# Design review of an antibody Fv against an ester cyclase

The target is an ester cyclase from the Terrabacteria group. The site combines glycine- and proline-rich loops, an exposed glutamate and hydrophobic side chains from nearby helices.

Target sequence: MAQASDQGRGTVDHAATMRNTYELINAGDIDGFGDLLAADFVEHQGGPGYPPTKEGTLDFFRDLAGAFPDWHMAVQDLIAGSDKTVARVRVTGTQRGEFIGIPPTGGSADVELIDIMRFDSAGLVCEHWGVADMLRLMQQLGVMPAAAPA

Starting Fv: VH: EVQLVQSGAEVKKPGESLKISCKGSGYTFTDYYIGWVRQMPGKGLEWMGDIEPERNKTTYSEKFKVQVTISADKSISTAYLQWSSLKASDTAMYYCARLEVEIVGGLLKMGEYWGQGTLVTVSS VL: DIVMTQTPLSLSVTPGQPASISCRSSQSSDWIPLSLLLHWYLQKPGQSPQLLIYKGSDRASGVPDRFSGSGSGTDFTLKISRVEAEDVGVYYCSQKIAKKQTFGQGTKVEIK

Here is the predicted structure of the unmutated complex.
């Protein structure tokens, strides 16, 4: 149990940490979310105009929280490996403020995304990759025309 | 008929405070952001920040965010740019502009309506 | 910070000849085509800036068709097919990204 659990405990700890990042974001506790990120954290799919750093990522989520006061990230699936975790996440929120140059139209986001996090030896998130249904999101926020009803 | 009219030129000394204005007319003031732009003598345009008057929400350039205050009074359709303590390096022309947005597929941009400019001269 | 780099910074043109101004953004994005965020302004001597081209290629009201904008990715171009005396001034490209706006350094166009 102890020998098998070193690798398994690491993956369980990483899964718990990943869930905690979403809980902290959902609570609007962006400083607490930042405490789970390594100082040398790298973001690979950051929003336009945000540096791919820890501070750039925190600034993005602060702006996001201001634009969508009801922003919510709900984990649908989570897969843990030795140094990486993958989550499929449903994201919802209603736009009440400017977001990345998009004026507040009252549009509602409801999209899925896939997040991948890599953890360092201290158990902090040190890299992130994310892929979202960006076309659907841009349509929901009024940047792209809505698809014709089927 | 849309107009942005700025307050007149100012001659000030270092350390003095200043508040300049930009009054919008010919449109519903709270429907549009107002942005502020600095142009130092012989230099290019620098964005300072903008304000969403309806929500009183301001975004600043990092360069200017501790140097100036942007505000608006929607009851008189007026945006303001304010210094608590002017420096000689604040000598410049200051423009306000209305940000515009297209209904679908559009994003905010400085539009076609700009104020006439306010020349601020700070001399020691 | 996002940097908009214009070239050339100064351009002296014989009347009736073409002019071309380049603008490069330091920001790329998979989220939004950057041309939708790219605008051109002209500041004539002694005047306030005026919107010339928006969304990379759309002419503002009253702008003659000798002005055209193009580009993709991070590289954008403003062209004047036949420069006239009234076209003298400083041309600026601009983008608003992540709620923040950036202008290029400006390109001064003069008649020689």
């Amino acid at each position: 149990m102890a020998q098998a659990s070193d690798q398994g405990r690491g993956t369980v700890d990483h899964a718990a940490t990943m869930r905690n990042t979403y809980e902290l974001i959902n609570a609007g506790d962006i400083d607490g979310f930042g405490d789970l990120l390594a100082a040398d954290f790298v973001e690979h799919q950051g929003g336009p105009g945000y540096p791919p750093t820890k501070e750039g990522t925190l600034d993005f989520f602060r702006d996001l929280a201001g634009a969508f006061p009801d922003w919510h990230m709900a984990v649908q699936d989570l897969i843990a490996g030795s140094d990486k975790t993958v989550a499929r996440v449903r994201v919802t929120g209603t736009q009440r403020g400017e977001f990345i140059g998009i004026p507040p139209t009252g549009g509602s986001a409801d999209v899925e995304l896939i997040d991948i996090m890599r953890f360092d030896s201290a158990g902090l998130v040190c890299e992130h990759w994310g892929v979202a249904d960006m076309l659907r999101l841009m349509q929901q926020l009024g940047v792209m025309p809505a698809a014709a009803p089927a | 008929e849309v107009q942005l009219v700025q307050s007149g030129a100012e001659v000030k000394k270092p350390g003095e405070s200043l508040k300049i204005s930009c009054k919008g007319s010919g449109y519903t003031f709270t429907d549009y952001y107002i942005g502020w732009v600095r142009q130092m003598p012989g230099k290019g345009l620098e964005w300072m920040g903008d304000i969403e008057p309806e929500r009183n929400k301001t975004t600043y350039s990092e360069k200017f965010k501790v140097q100036v205050t942007i505000s608006a009074d929607k009851s008189i359709s007026t945006a303001y740019l304010q210094w608590s303590s002017l420096k000689a390096s604040d000598t410049a022309m200051y423009y306000c502009a209305r940000l515009e947005v297209e209904i679908v597929g559009g994003l905010l941009k400085m539009g076609e309506y700009w104020g006439q400019g306010t020349l601020v001269t700070v001399s020691s | 910070d996002i940097v908009m780099t214009q070239t050339p910074l100064s351009l002296s043109v014989t009347p009736g000849q073409p002019a071309s101004i380049s603008c490069r953004s330091s920001q790329s994005s998979d989220w939004i085509p950057l041309s939708l965020l790219l605008h051109w302004y002209l500041q004539k001597p002694g005047q306030s800036p005026q919107l010339l081209i928006y969304k990379g290629s759309d002419r503002a009201s009253g702008v003659p068709d000798r002005f055209s904008g193009s580009g993709s990715g991070t590289d954008f171009t403003l062209k004047i097919s036949r420069v006239e005396a009234e076209d003298v001034g400083v041309y600026y490209c601009s983008q608003k990204i992540a709620k923040k706006q950036t202008f290029g350094q400006g390109t001064k166009v003069e008649i020689k």

All structures and binding changes here are computational predictions, not experimental observations. Binder residues are marked VH or VL and numbered sequentially along each chain. The baseline is the best design so far.

Step 1. VH Y33N and L107R with VL K96E and I97D lower predicted affinity. In the baseline, VH Y33 hydrogen-bonds to target E98 and VL K96 forms a salt bridge with it, while VH L107 and VL I97 rest on target I102 and P48, respectively. The variant cannot be placed reliably. Reversing a charge beside target E98 and charging two hydrophobic contacts could each contribute.

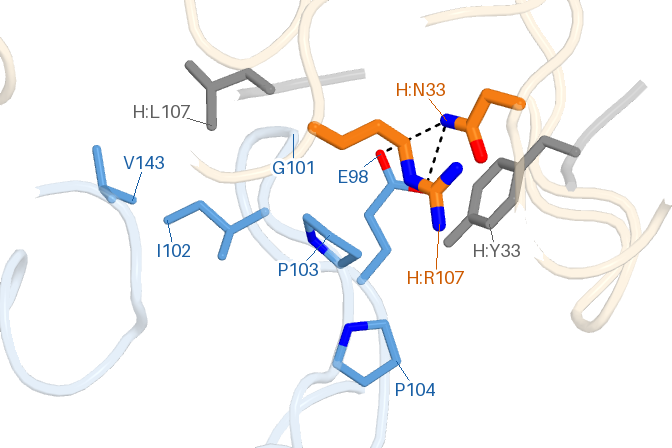
VH L107R and Y33N near target E98, I102 and P103, with old side chains gray, new ones orange and target residues blue. Each close-up shows one of several predicted models, with close polar atoms joined by dashes; a bond that most other predictions lack is treated as absent in the text.

Step 2. VH R55Q with VL A98Y and K99M ranks worse. Beforehand, VH R55 hydrogen-bonds to the backbone of target R96, VL A98 lies against target G49 and Y50, and VL K99 touches target E98. The new contacts are uncertain, though tyrosine may be too large for the alanine's space.

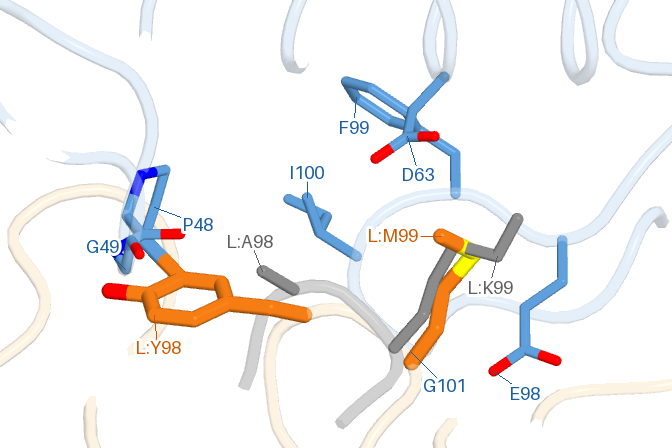
VL A98Y and K99M near target G49, D63 and E98.

Step 3. With VL W31M alone, predicted affinity falls. This CDR-L1 tryptophan spans the target's G46, G47 and P48 loop and reaches target F60 and M134. No dependable binding mode emerges with methionine, suggesting that a flexible hydrophobic chain cannot replace a broad, flat ring.

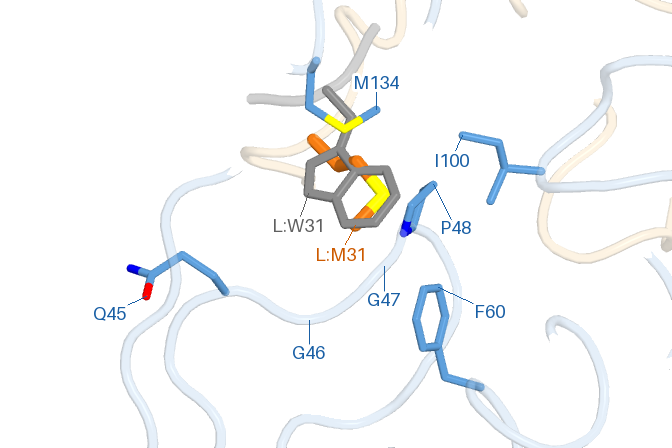
VL W31M near target G46, P48, F60 and M134.

Step 4. VH I103T, G105L and L108H, all in CDR-H3, leave predicted affinity about the same. None of the new residues holds a stable contact, so the backbone hydrogen bonds from VH G105 to target G142 and V143, and from VH L108 to target G101, disappear. The Fv shifts: VH E100 replaces VH V101 against target P103, VL L37 meets target G101, and VL K96 packs against target E98. These gains may offset the losses. The baseline stays.

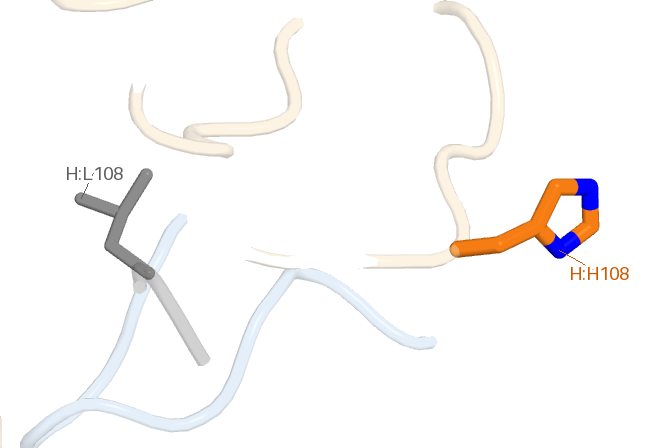
VH L108H, with the old binder laid onto the new pose.

Step 5. VH R55S, L107I and L108D with VL K96N is expected to be a weaker binder. In the baseline, VH L108 lies against target E98 and VL K96 pairs with its charge. The new arrangement is unresolved, but adding an acid beside that glutamate while removing its positive partner is plausibly unfavorable.

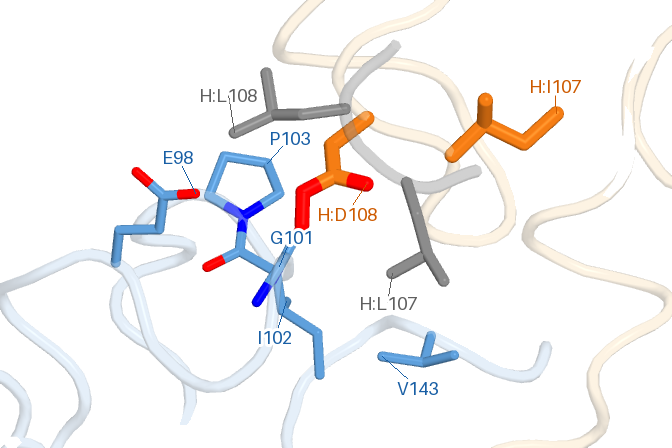
VH L108D and L107I near target E98, G101 and I102.

Step 6. Combining VH L108H with VL S29F and K99T decreases predicted affinity. VL S29 sits against target P48, and the other two original residues touch target E98. Phenylalanine may crowd the proline, although without a trustworthy structure no single mutation can be blamed.

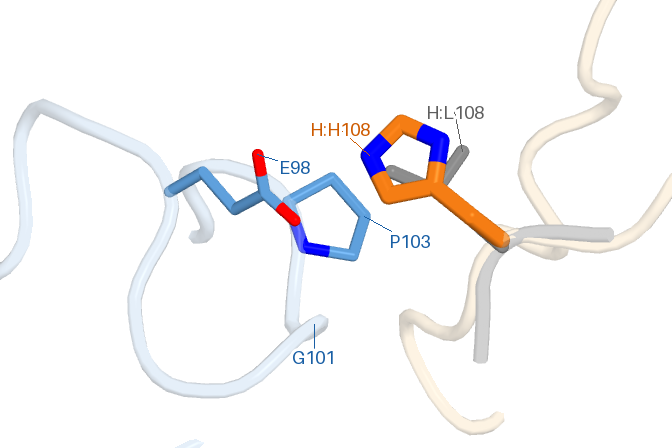
VH L108H near target E98, G101 and P103.

Step 7. VH R55K and L108M with VL W31N ranks worse. The VH mutations are conservative changes beside target R96 and E98, whereas the VL mutation replaces the ring against target P48 and F60 with a small amide. Step 3 makes the lost ring the likeliest cause, but the variant's contacts cannot be assigned.

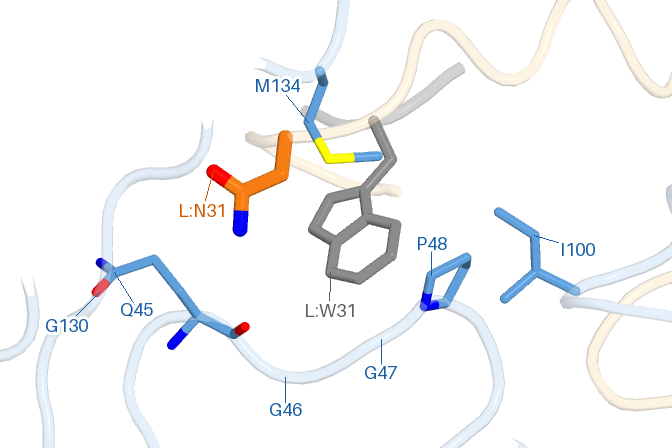
VL W31N near target G46, P48 and M134.

Step 8. After VH Y33E and R55L with VL Q27Y, predicted affinity falls. The original residues hydrogen-bond to target E98, the target R96 backbone and the target G49 backbone, respectively. Placement of the variant is uncertain; it may lose these bonds, and VH E33 could repel target E98.

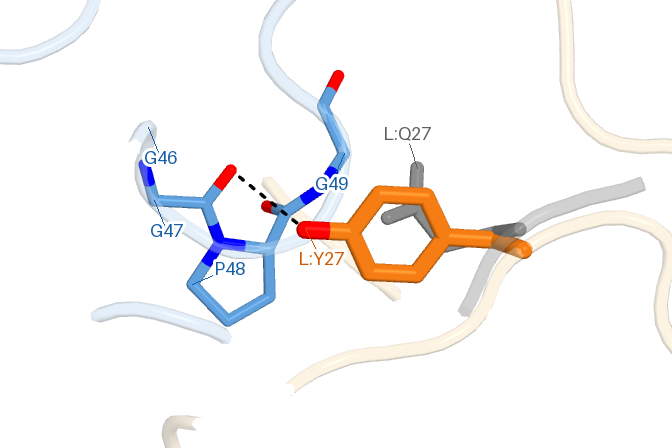
VL Q27Y near target G47, P48 and G49.

Step 9. VH R55Q with VL Q27Y, W31Y and A98I ranks worse. All three VL positions contact the target's G46 to Y50 loop in the baseline, and the variant has no convincing fit. Keeping a ring at VL 31 is not enough here, perhaps because the added hydroxyl or the bulkier neighbors suit that loop poorly.

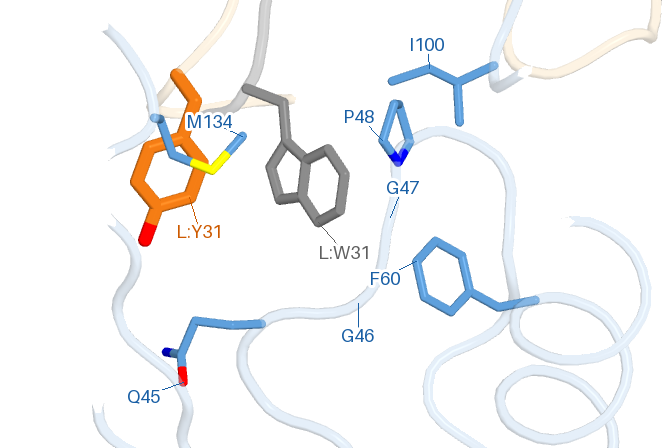
VL W31Y near target P48, F60 and M134, with the variant laid onto the earlier design's pose.

Step 10. VH R55D with VL Q27T, W31F and K96R ranks about level with the baseline. VL F31 retains target G47, P48 and F60 but gives up target G46 and M134. VL T27 keeps the hydrogen bond to the target G49 backbone, VL R96 keeps the salt bridge to target E98, and VH D55 makes no lasting contact. Preserving the ring and the charge pair may explain the tolerance. These mutations are not carried forward.

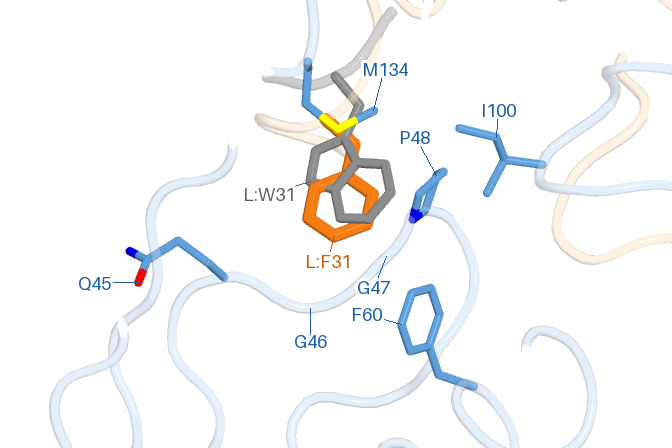
VL W31F near target G47, P48 and F60.

Step 11. VL W31D alone decreases predicted affinity. The tryptophan covers a largely nonpolar patch that includes target P48, F60 and M134. Aspartate yields no reliable complex, probably because it is too small to cover the patch and its charge is costly to bury.

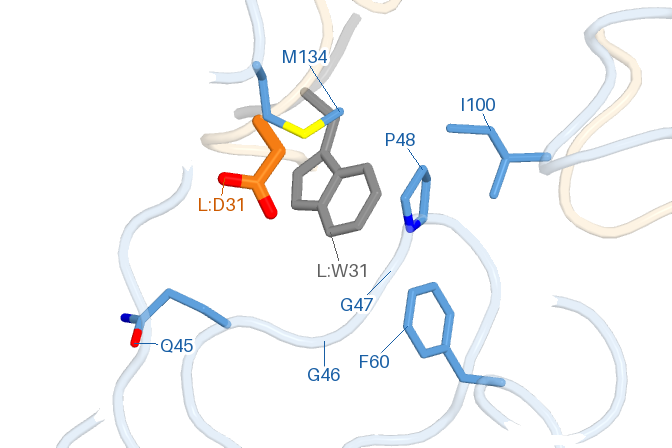
VL W31D near target P48, F60 and M134.

Step 12. With VH R55K and L108M and VL I32F, predicted affinity rises. VL F32 keeps the contact with target M138 and adds target I100. VH M108 still touches target E98 and gains target P103, but loses the backbone hydrogen bond to target G101, while VH K55 only grazes target R96. Wider hydrophobic contact may outweigh the lost hydrogen bonds. Both VH mutations also appear in step 7, which further implicates VL W31N there. This becomes the baseline.

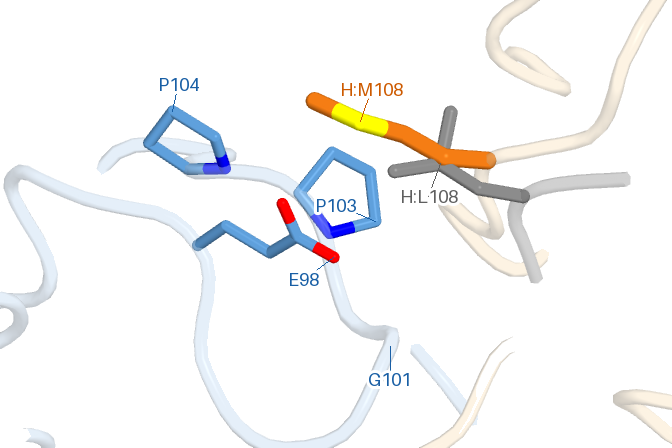
VH L108M near target E98, G101 and P103.

Step 13. VH P53I and E102K with VL F32M and K96R ranks far better. VL M32 touches target I100 and M138 as phenylalanine does, and VL R96 maintains the salt bridge to target E98. Neither mutated VH position has a steady target contact before or after, though VH K55 gains a hydrogen bond to the target R96 backbone. Such modest contact changes do not explain so large a gain. All four mutations are carried forward.

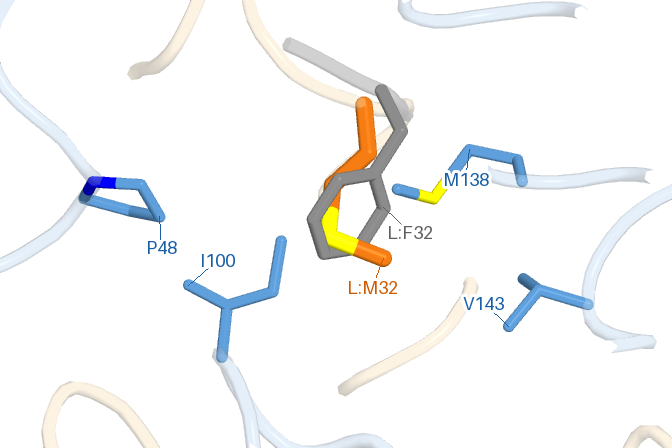
VL F32M near target I100, M138 and V143.

Step 14. VL W31N alone is expected to give a far weaker binder. In this baseline, the tryptophan hydrogen-bonds to the target G46 backbone and lies against target G46, G47, P48, F60, I100 and M134. Asparagine merely brushes target Q45, G130 and M134. VL L34 replaces VL S29 at target P48 and VL K99 meets target E98, but this apparently cannot make up for the missing ring. The baseline keeps its tryptophan.

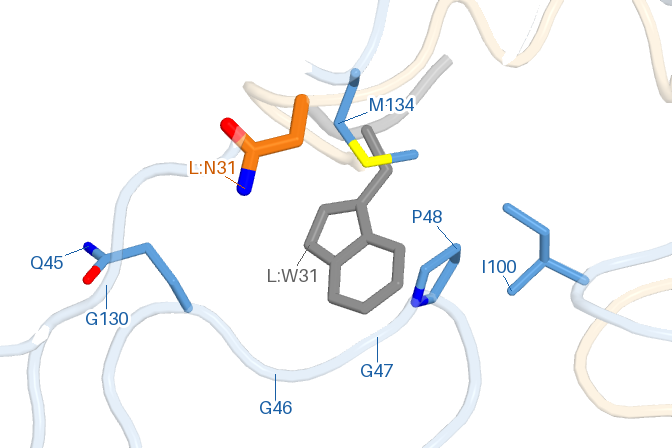
VL W31N near target Q45, P48, G130 and M134.

Step 15. VH L99P increases predicted affinity. Neither residue at this CDR-H3 position engages the target steadily, so the effect is probably indirect, perhaps through proline restricting the loop's shape. VH L107 moves from target I102 to P145, and VH M108 leaves target E98. In CDR-H2, VH K55 switches its hydrogen bond from the backbone of target R96 to that of target G66, and VH K57 gains a salt bridge to target D63. The mutation is kept.

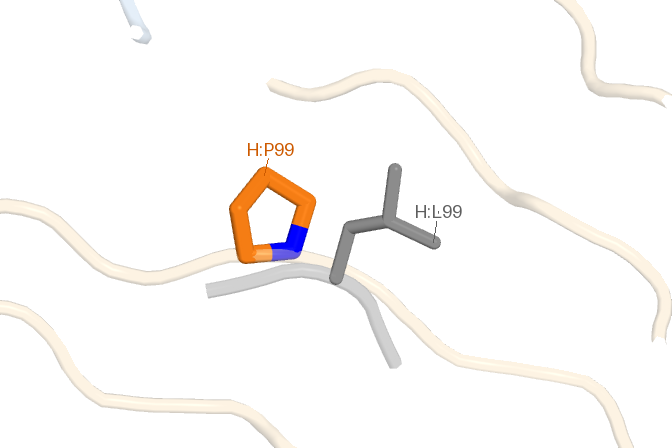
VH L99P in close-up.

The best design is that of step 15, which ranks far better than the start. It carries VH P53I, R55K, L99P, E102K and L108M, with VL I32M and K96R.

Final Fv: VH: EVQLVQSGAEVKKPGESLKISCKGSGYTFTDYYIGWVRQMPGKGLEWMGDIEIEKNKTTYSEKFKVQVTISADKSISTAYLQWSSLKASDTAMYYCARPEVKIVGGLMKMGEYWGQGTLVTVSS VL: DIVMTQTPLSLSVTPGQPASISCRSSQSSDWMPLSLLLHWYLQKPGQSPQLLIYKGSDRASGVPDRFSGSGSGTDFTLKISRVEAEDVGVYYCSQRIAKKQTFGQGTKVEIK

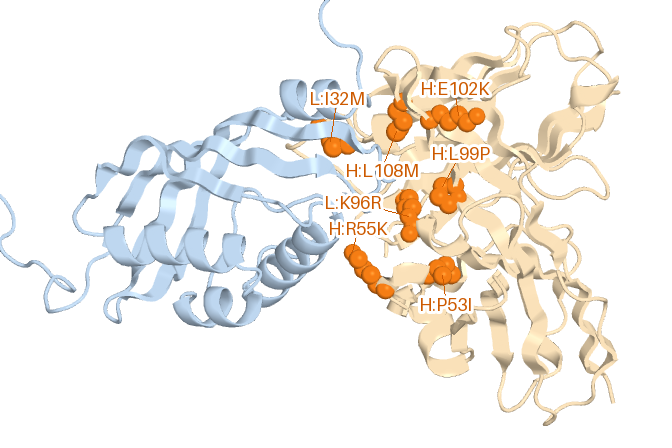
The final complex, with the target pale blue, the binder pale orange and side chains that differ from the start as orange spheres.

The predictions favor, most clearly, tryptophan at VL 31, lying between the target's G46 to P48 loop and target F60, I100 and M134. Phenylalanine is tolerated in one combination, while methionine, asparagine and aspartate each lower predicted affinity alone. The better-ranked designs also have a hydrophobic side chain at VL 32 that reaches target I100 and M138, and arginine or lysine at VL 96 for target E98.

In the final model, VH K57 and VL K99 pair with target D63, and nonpolar VH V101, I103, L107, M108 and M110 cover target P103, T105 and V143 to P145. Proline is favored at VH 99 despite making no steady contact itself. The predictions argue against acidic residues facing target E98 and added bulk at VL 27, 29 or 98, though these cautions rest only on combined mutations.